Variants of a minibinder against hypoxanthine phosphoribosyltransferase

The target is hypoxanthine phosphoribosyltransferase, an enzyme of purine salvage.

Target sequence: MADVAAVAREIVLPAPASTGHVAGTSVGGERLYALEAPDEVLFSAEAIQQQVRALAATLSADYADLRPILVGILRGSVAFMADLIRAISVPIEVDWLAISSYTGQSSSGVVRLLKDLDSDITERHLILIEDIVDTGLTINYVMRLLEARQPASLKLCALLNKPARRIADRPIDYVGFDVPDVFVVGYGLDYEQRYRNLPYVAALDPARLPS

Starting binder, a helical design of 66 residues: SEFSKLRIDIIKEMYSLVIKLLEREGDEKTKKRLEKAYKEFVESPYDEKLVEKINEIFAEIFNKYN

Structure prediction before any mutation:
């Protein structure tokens, strides 16, 4: 990602909250990770829930009578998936993929599937649910694998789109928010398994953390 | 088989995408390593040791830049 900072500067950023405590997020998140609190809140809990409701309404309309299978990628998508499916107003099914980065012990491909789908997806309508798409490499790999199983349709819903990092130019059919080229945590997104339980999405500079 | 053919196709696609990433990052050393491993892979794409070798390089790049 050469010159990532230059690309990030061209992306419209949401306006940060102007208070000393970032509105709607600071008390719970600040207390929970006091000495290691993340930096700027980018999307408050309320903003996220509003967007989740909007996405759910759109998906409910687009998939009326199709009984789609929503497929979350563990673990980061857990918060988004849980809130999204409770807001969808049509019948759905839920399944999960668990993926790990390759660690040199597998001959099965670039990304190792720790848990594959339980569902037979042939001629079914699938929506892949992702927390963030940055380079798009992992999601492109997953979509290629799923396409080979002949679903009736396969679409991608991502809470966060980080286009500054994009390498694999695969369409994202449903997008919650565009994010700048900063490291983000919260609402399922982690740094070293930390911050997943924050109700908001915030920027984090790992170099500024203690230790 | 269809599975083996899919794996070959995915590795070829991943190669072209990862080369783009390495060019953007200016990582010429890793790019040359990947190009060499890929050349060997395309000549013997069913060789599991060559598949492992290219996947290890992919994983290194993924961990470094993703």
């Amino acid at each position: 990602m050469a010159d990532v900072a230059a690309v990030a500067r061209e992306i419209v950023l949401p306006a940060p909250a102007s208070t000393g405590h970032v509105a709607g997020t600071s008390v719970g998140g600040e207390r929970l990770y006091a000495l290691e609190a993340p930096d700027e809140v980018l999307f408050s809990a309320e903003a996220i829930q509003q967007q989740v409701r909007a996405l759910a309404a759109t998906l409910s309309a687009d998939y009326a009578d199709l009984r789609p299978i929503l497929v979350g990628i563990l673990r980061g998508s857990v918060a988004f998936m849980a809130d999204l499916i409770r807001a969808i107003s049509v019948p759905i099914e839920v399944d999960w993929l668990a993926i790990s980065s390759y660690t040199g012990q597998s001959s099965s491909g670039v990304v190792r599937l720790l848990k594959d789908l339980d569902s037979d997806i042939t001629e079914r309508h699938l929506i892949l649910i992702e927390d963030i798409v940055d380079t798009g490499l992992t999601i492109n790999y997953v979509m290629r694998l799923l396409e080979a199983r002949q679903p009736a349709s396969l679409k991608l819903c991502a809470l966060l789109n980080k286009p500054a990092r994009r390498i694999a130019d695969r369409p994202i059919d449903y997008v919650g928010f565009d994010v700048p080229d900063v490291f983000v945590v919260g609402y399922g997104l982690d740094y070293e398994q930390r911050y997943r339980n924050l109700p908001y999405v915030a920027a984090l500079d790992p170099a500024r953390l203690p230790s | 088989s269809e599975f083996s053919k899919l794996r070959i196709d995915i590795i070829k696609e991943m190669y072209s995408l990862v080369i783009k990433l390495l060019e953007r990052e200016g990582d010429e050393k890793t790019k040359k390593r990947l190009e060499k491993a890929y050349k060997e892979f395309v000549e013997s794409p069913y060789d599991e040791k060559l598949v492992e070798k290219i996947n290890e390089i992919f994983a290194e790049i993924f961990n470094k830049y993703n």

The site on the target has three parts: the stretch from S101 to V110, a helical face running from L137 through Y141 and R144 with the loop residue T135 just before it, and a patch around R165, I167 and A168. The binder's first helix lies mainly against the last two, while its third helix meets target Y102, G109 and V110.

All structures and affinity changes here are computed, and only experiments could confirm them. Each trial makes one edit to the binder and is compared with the baseline, meaning the best design up to that point.

1. The edit is E to W at position 52, where the third-helix glutamate has no consistent contact with the target. Predicted affinity is about unchanged. The tryptophan lies against target Y102 and G104 through S107, but covering this mostly polar stretch apparently earns little. The baseline keeps E52.

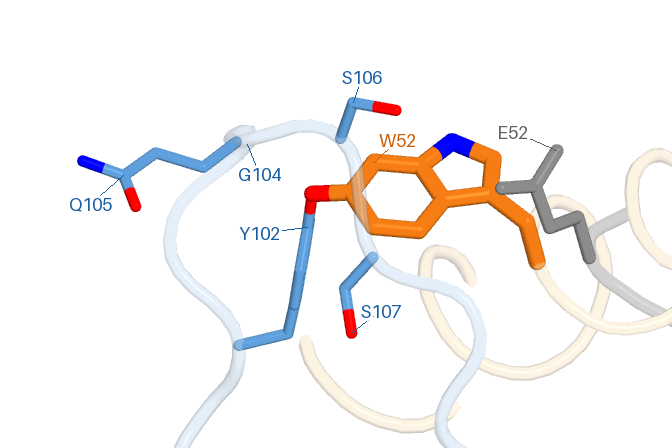
E to W at position 52, with the old side chain gray, the new one orange, and target Y102 and G104 through S107 blue. In every panel, a dashed line is a polar contact in that particular model; only those that persist from model to model count as bonds in the text.

2. Binder E48, also in the third helix, only grazes target S107. With E to K at position 48, predicted affinity rises, and this becomes the baseline. The lysine has no stable partner on the target, but binder M14 gains contact with target Y141, and binder N66 gains a hydrogen bond to target T138. The benefit may be indirect, through altered charge or a small shift in how the binder sits.

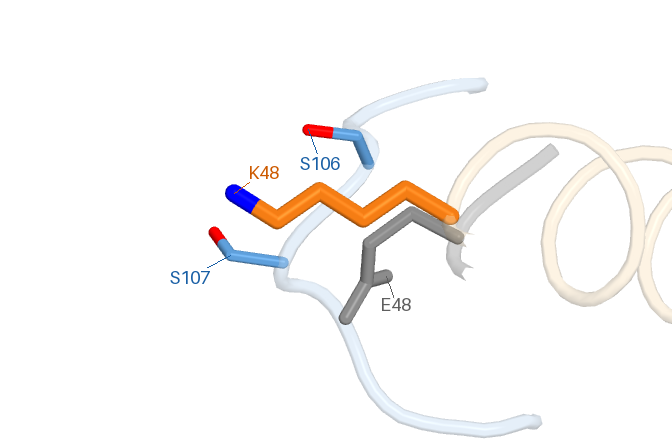
E to K at position 48, near target S106 and S107.

3. V to E at position 51 replaces a third-helix valine that makes no lasting target contact. Predicted affinity holds about level, and V51 stays. The glutamate does not engage the target either, which probably explains why such different chemistry is tolerated.

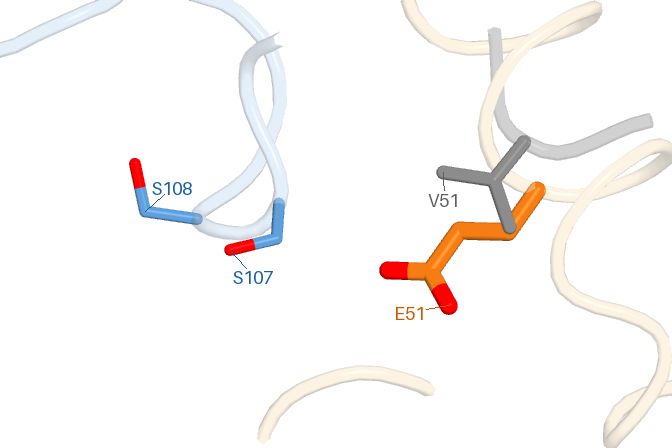
V to E at position 51, with target S107 and S108.

4. In the third helix, binder E56 rests against target Y102. Changing E to R at position 56 leaves predicted affinity much as it was, so the baseline stands. The arginine does not maintain that contact, suggesting that it contributes little.

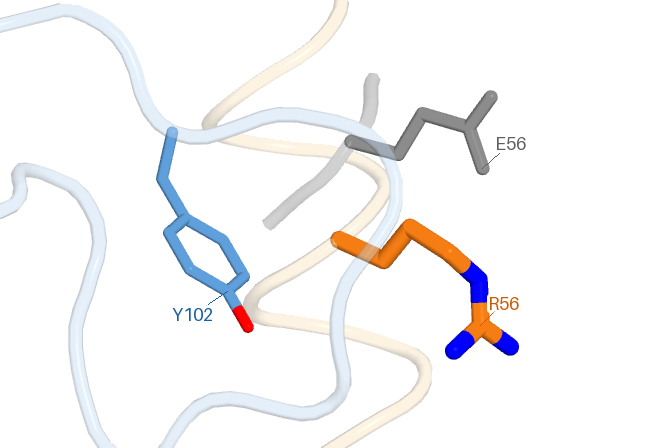
E to R at position 56, beside target Y102.

5. L to A at position 17 shortens a first-helix side chain nestled against target L137, I167 and A168. Predicted affinity falls, and the edit is dropped. Alanine only brushes target L137 and I167, so it is probably too short to cover this hydrophobic patch.

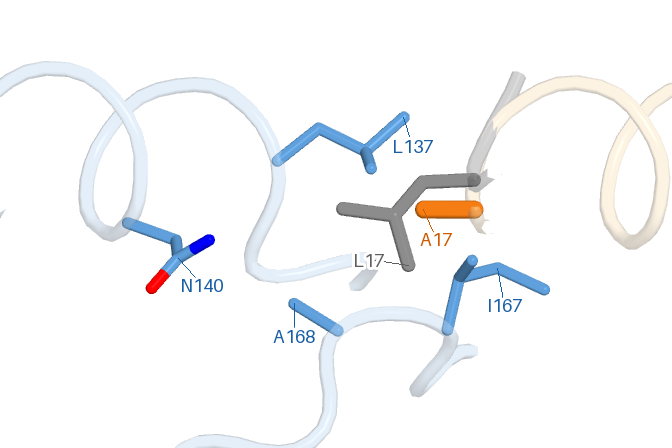
L to A at position 17, with target L137, N140, I167 and A168.

6. Near the end of the third helix, binder Y65 hydrogen-bonds through its backbone to target R165. After Y to W at position 65, predicted affinity is about the same. The tryptophan makes only glancing contact with target T135, and neither ring seems to offer an advantage. The baseline retains tyrosine.

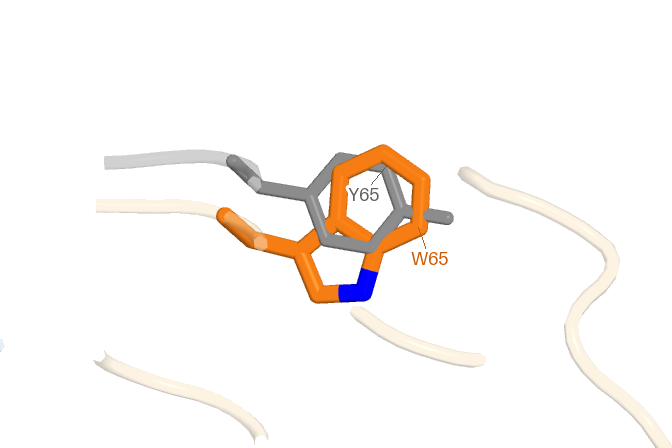
Y to W at position 65, with no target residue near enough to be drawn.

7. The edit is L to D at position 21, where the first-helix leucine leans on target I167. Predicted affinity falls sharply, so leucine stays. Aspartate still touches target I167 and binder V51 now meets target S107, but binder N66 loses its hydrogen bond to target T138. A likely cost is stripping water from a charged group to set it against a hydrophobic side chain.

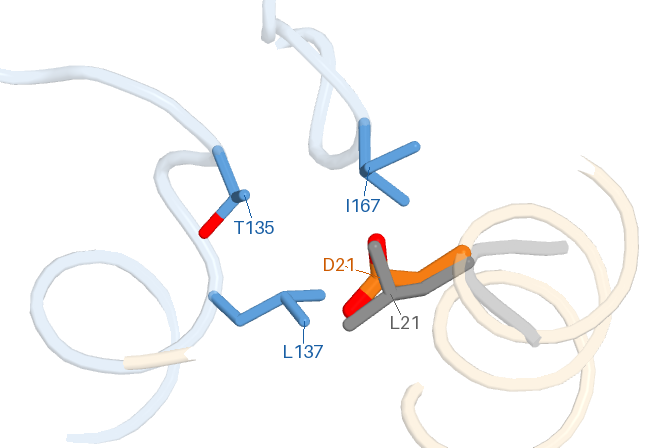
L to D at position 21, near target T135, L137 and I167.

8. Binder R24, in the first helix, touches target R165 and I167 and hydrogen-bonds to the backbone of that arginine, bringing two positive charges close. With R to D at position 24, predicted affinity falls, and the edit is discarded. Aspartate scarcely reaches target I167, and binder N66 loses its hydrogen bonds to target T135 and T138. The lost reach and bonding probably outweigh any relief of charge repulsion.

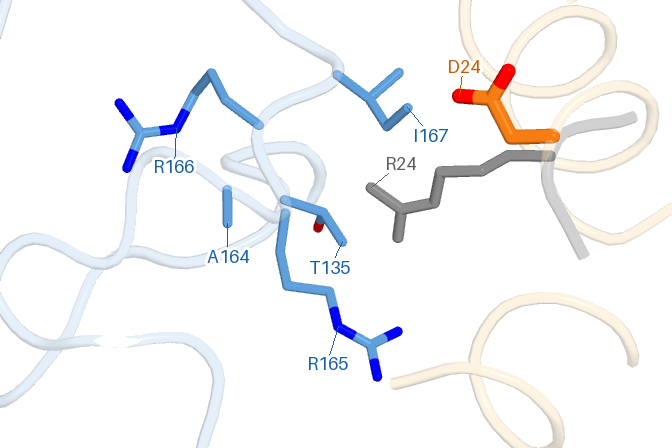
R to D at position 24, with target T135 and A164 through I167.

9. N to L at position 55 replaces a third-helix asparagine lying against target G109 and V110. Predicted affinity falls, so N55 remains. Leucine keeps only the contact with target V110, and binder N66 no longer bonds to target T135 and T138, although binder I10 and M14 pick up target L145 and L137, respectively. A polar amide may suit the backbone at target G109 better, and it does hydrogen-bond there in the starting design.

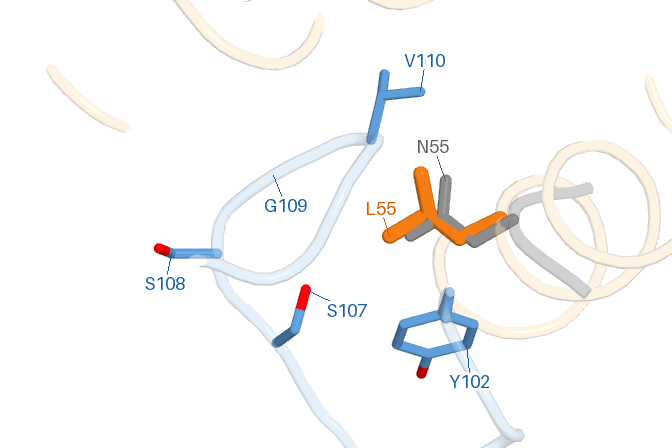
N to L at position 55, beside target Y102 and S107 through V110.

10. In the current baseline, binder E52 touches target S106. E to D at position 52 makes no appreciable difference to predicted affinity and is not adopted. The shorter acid reaches the same serine. Together with the tryptophan variant, this suggests a permissive position.

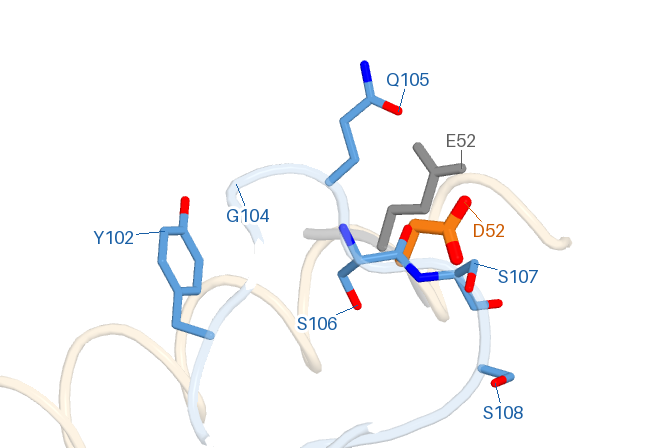
E to D at position 52, with target Y102 and G104 through S108.

11. F to L at position 62 removes a third-helix aromatic ring that sits against target L137. Predicted affinity rises, and L62 joins K48 in the baseline. Leucine touches the same target residue, so the contacts alone do not explain the gain. A smaller aliphatic side chain may simply fit more comfortably.

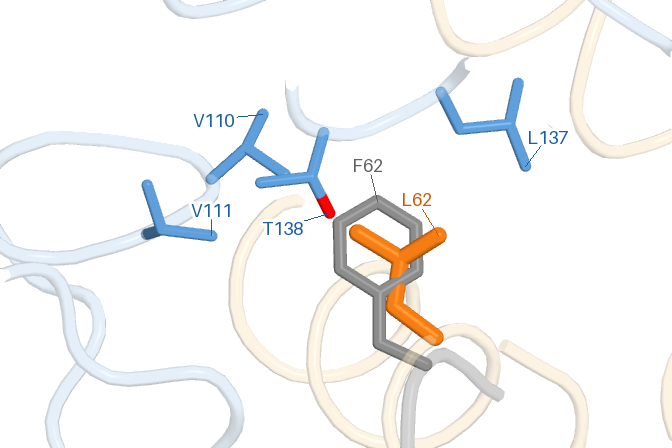
F to L at position 62, among target V110, V111, L137 and T138.

12. Binder L21 still rests on target I167, and the edit is L to H at position 21. There is a large fall in predicted affinity, so the baseline stands. Histidine keeps the contact and binder V18 gains one with target L137, but binder L17 loses target I167, binder R24 moves away from the charge of target R165, and binder N66 loses its bond to target T135. Like aspartate, the polar ring seems a poor partner for isoleucine.

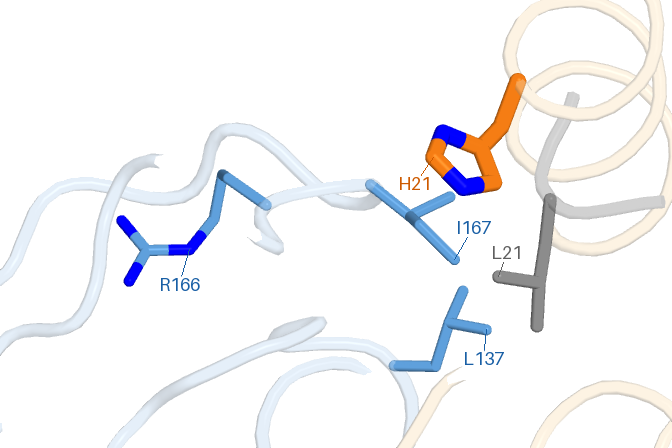
L to H at position 21, near target L137, R166 and I167.

13. L to R at position 17 puts a long, positive side chain where leucine contacts target L137, I167 and A168. Predicted affinity falls steeply, and leucine is retained. Arginine preserves those contacts and even adds a salt bridge to target D169. Presumably that cannot repay the cost of fitting a bulky charged residue into the patch.

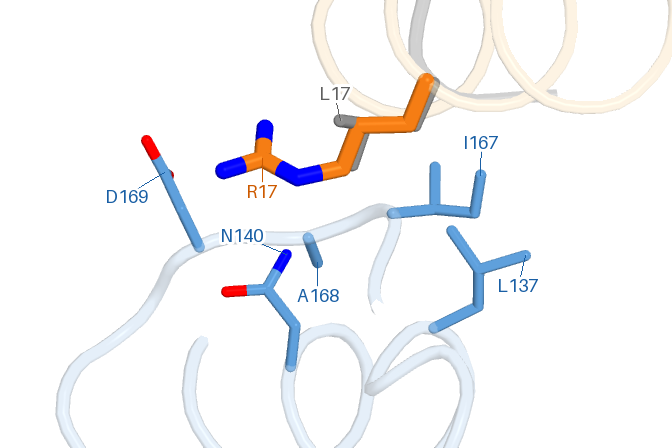
L to R at position 17, with target L137, I167, A168 and D169.

14. L to D at position 17 replaces the same leucine, with the same neighbours, by a short acid. Predicted affinity stays roughly level, and the baseline keeps L17. Aspartate contacts target L137 and I167, though these contacts do not explain why its charge is tolerated. Since it is closer to leucine in size than alanine or arginine is, fit may matter more than polarity here.

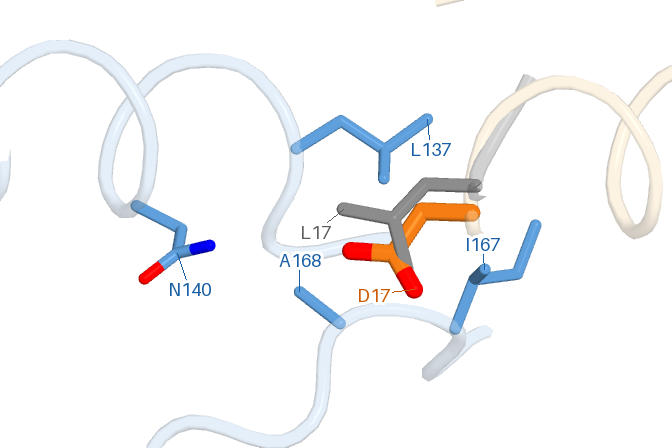
L to D at position 17, beside target L137, N140, I167 and A168.

15. In the first helix, binder I10 lies against target Y141 and R144. On changing I to M at position 10, predicted affinity rises, and the edit enters the baseline. Methionine keeps both partners and also reaches target L145, while binder E52 regains contact with target S106. The longer, flexible side chain probably covers more of the target helix's hydrophobic surface.

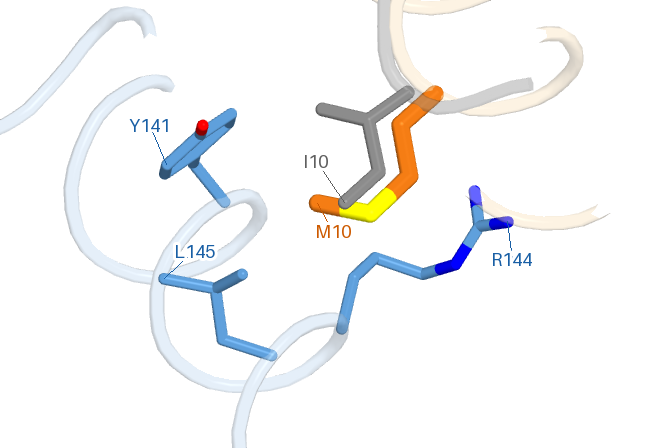
I to M at position 10, with target Y141, R144 and L145.

16. N to Y at position 66 alters the binder's terminal residue, which hydrogen-bonds to target T135 and T138. Predicted affinity falls, and the edit is set aside. Tyrosine gives up those bonds and lies against target Y102 instead. The small amide appears better matched to the two threonines than the ring is to its new partner.

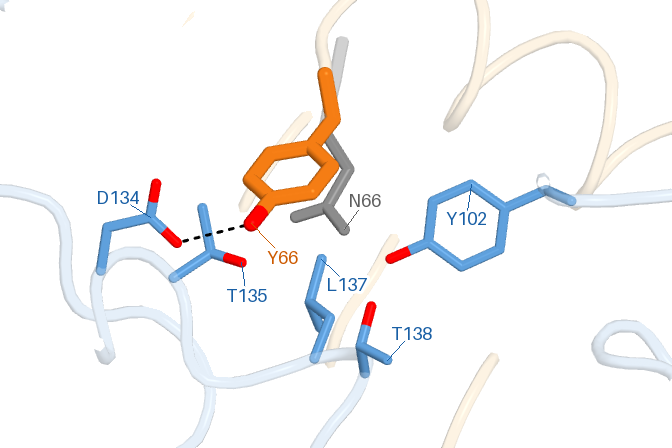
N to Y at position 66, near target Y102, T135 and T138.

17. Binder L62 contacts target L137, and the edit is L to M at position 62. Predicted affinity hardly moves, so L62 stays. Methionine touches target Y102 as well as L137, with no evident benefit. Either aliphatic side chain seems to fill the space adequately.

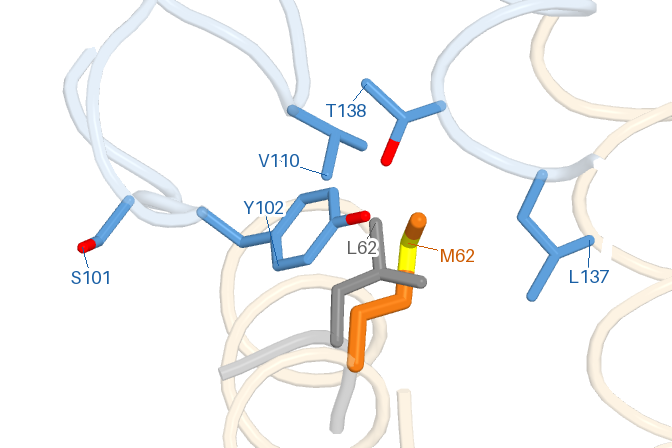
L to M at position 62, among target Y102, V110 and L137.

18. R to K at position 24 replaces the arginine that bonds to the backbone of target R165 and sits near its charge. Predicted affinity is essentially steady, and R24 is kept. Lysine bonds to the backbone of target A164 instead, while binder E52 loses contact with target S106. Either long, positive side chain can donate a hydrogen bond here, which may be what aspartate lacked.

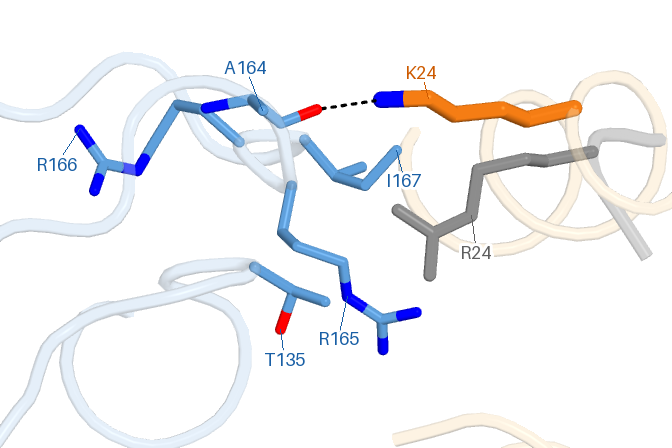
R to K at position 24, with target A164, R165 and I167.

The best design overall combines E to K at position 48, F to L at position 62 and I to M at position 10. Its predicted affinity is far above that of the start, and its interface is modelled with confidence.

Final sequence: SEFSKLRIDMIKEMYSLVIKLLEREGDEKTKKRLEKAYKEFVESPYDKKLVEKINEIFAEILNKYN

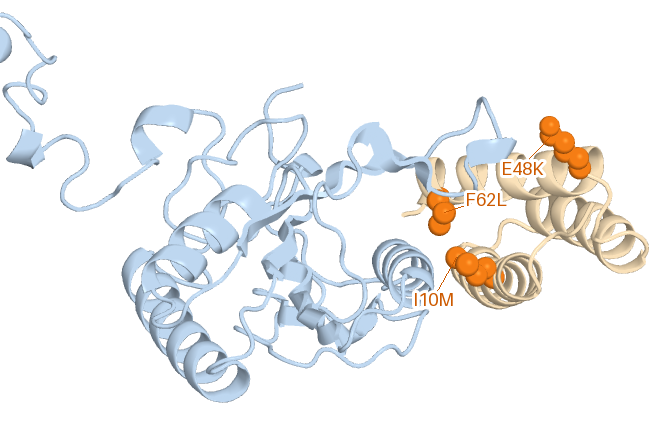
The final complex, with the target pale blue, the binder pale orange, and the changed binder side chains M10, K48 and L62 as orange spheres.

On the binder's first helix, the predictions favor methionine at position 10 to span target Y141, R144 and L145, a medium-sized residue at 17 against target L137 and I167, hydrophobic leucine at 21, and arginine or lysine at 24 to reach the target backbone around A164 and R165. Further along the binder, they favor asparagine at 55 beside target G109, leucine or methionine over phenylalanine at 62, and asparagine at 66 for target T135 and T138. Lysine is preferred to glutamate at 48 despite having no steady contact, while positions 51, 52, 56 and 65 tolerate the replacements tried.

The predictions argue most strongly against aspartate or histidine at binder position 21 and arginine at 17. They also disfavor alanine at 17, aspartate at 24, leucine at 55 and tyrosine at 66. An added contact is not enough by itself: the models seem to reward side chains whose size and chemistry suit their patch and that leave the existing hydrogen bonds intact.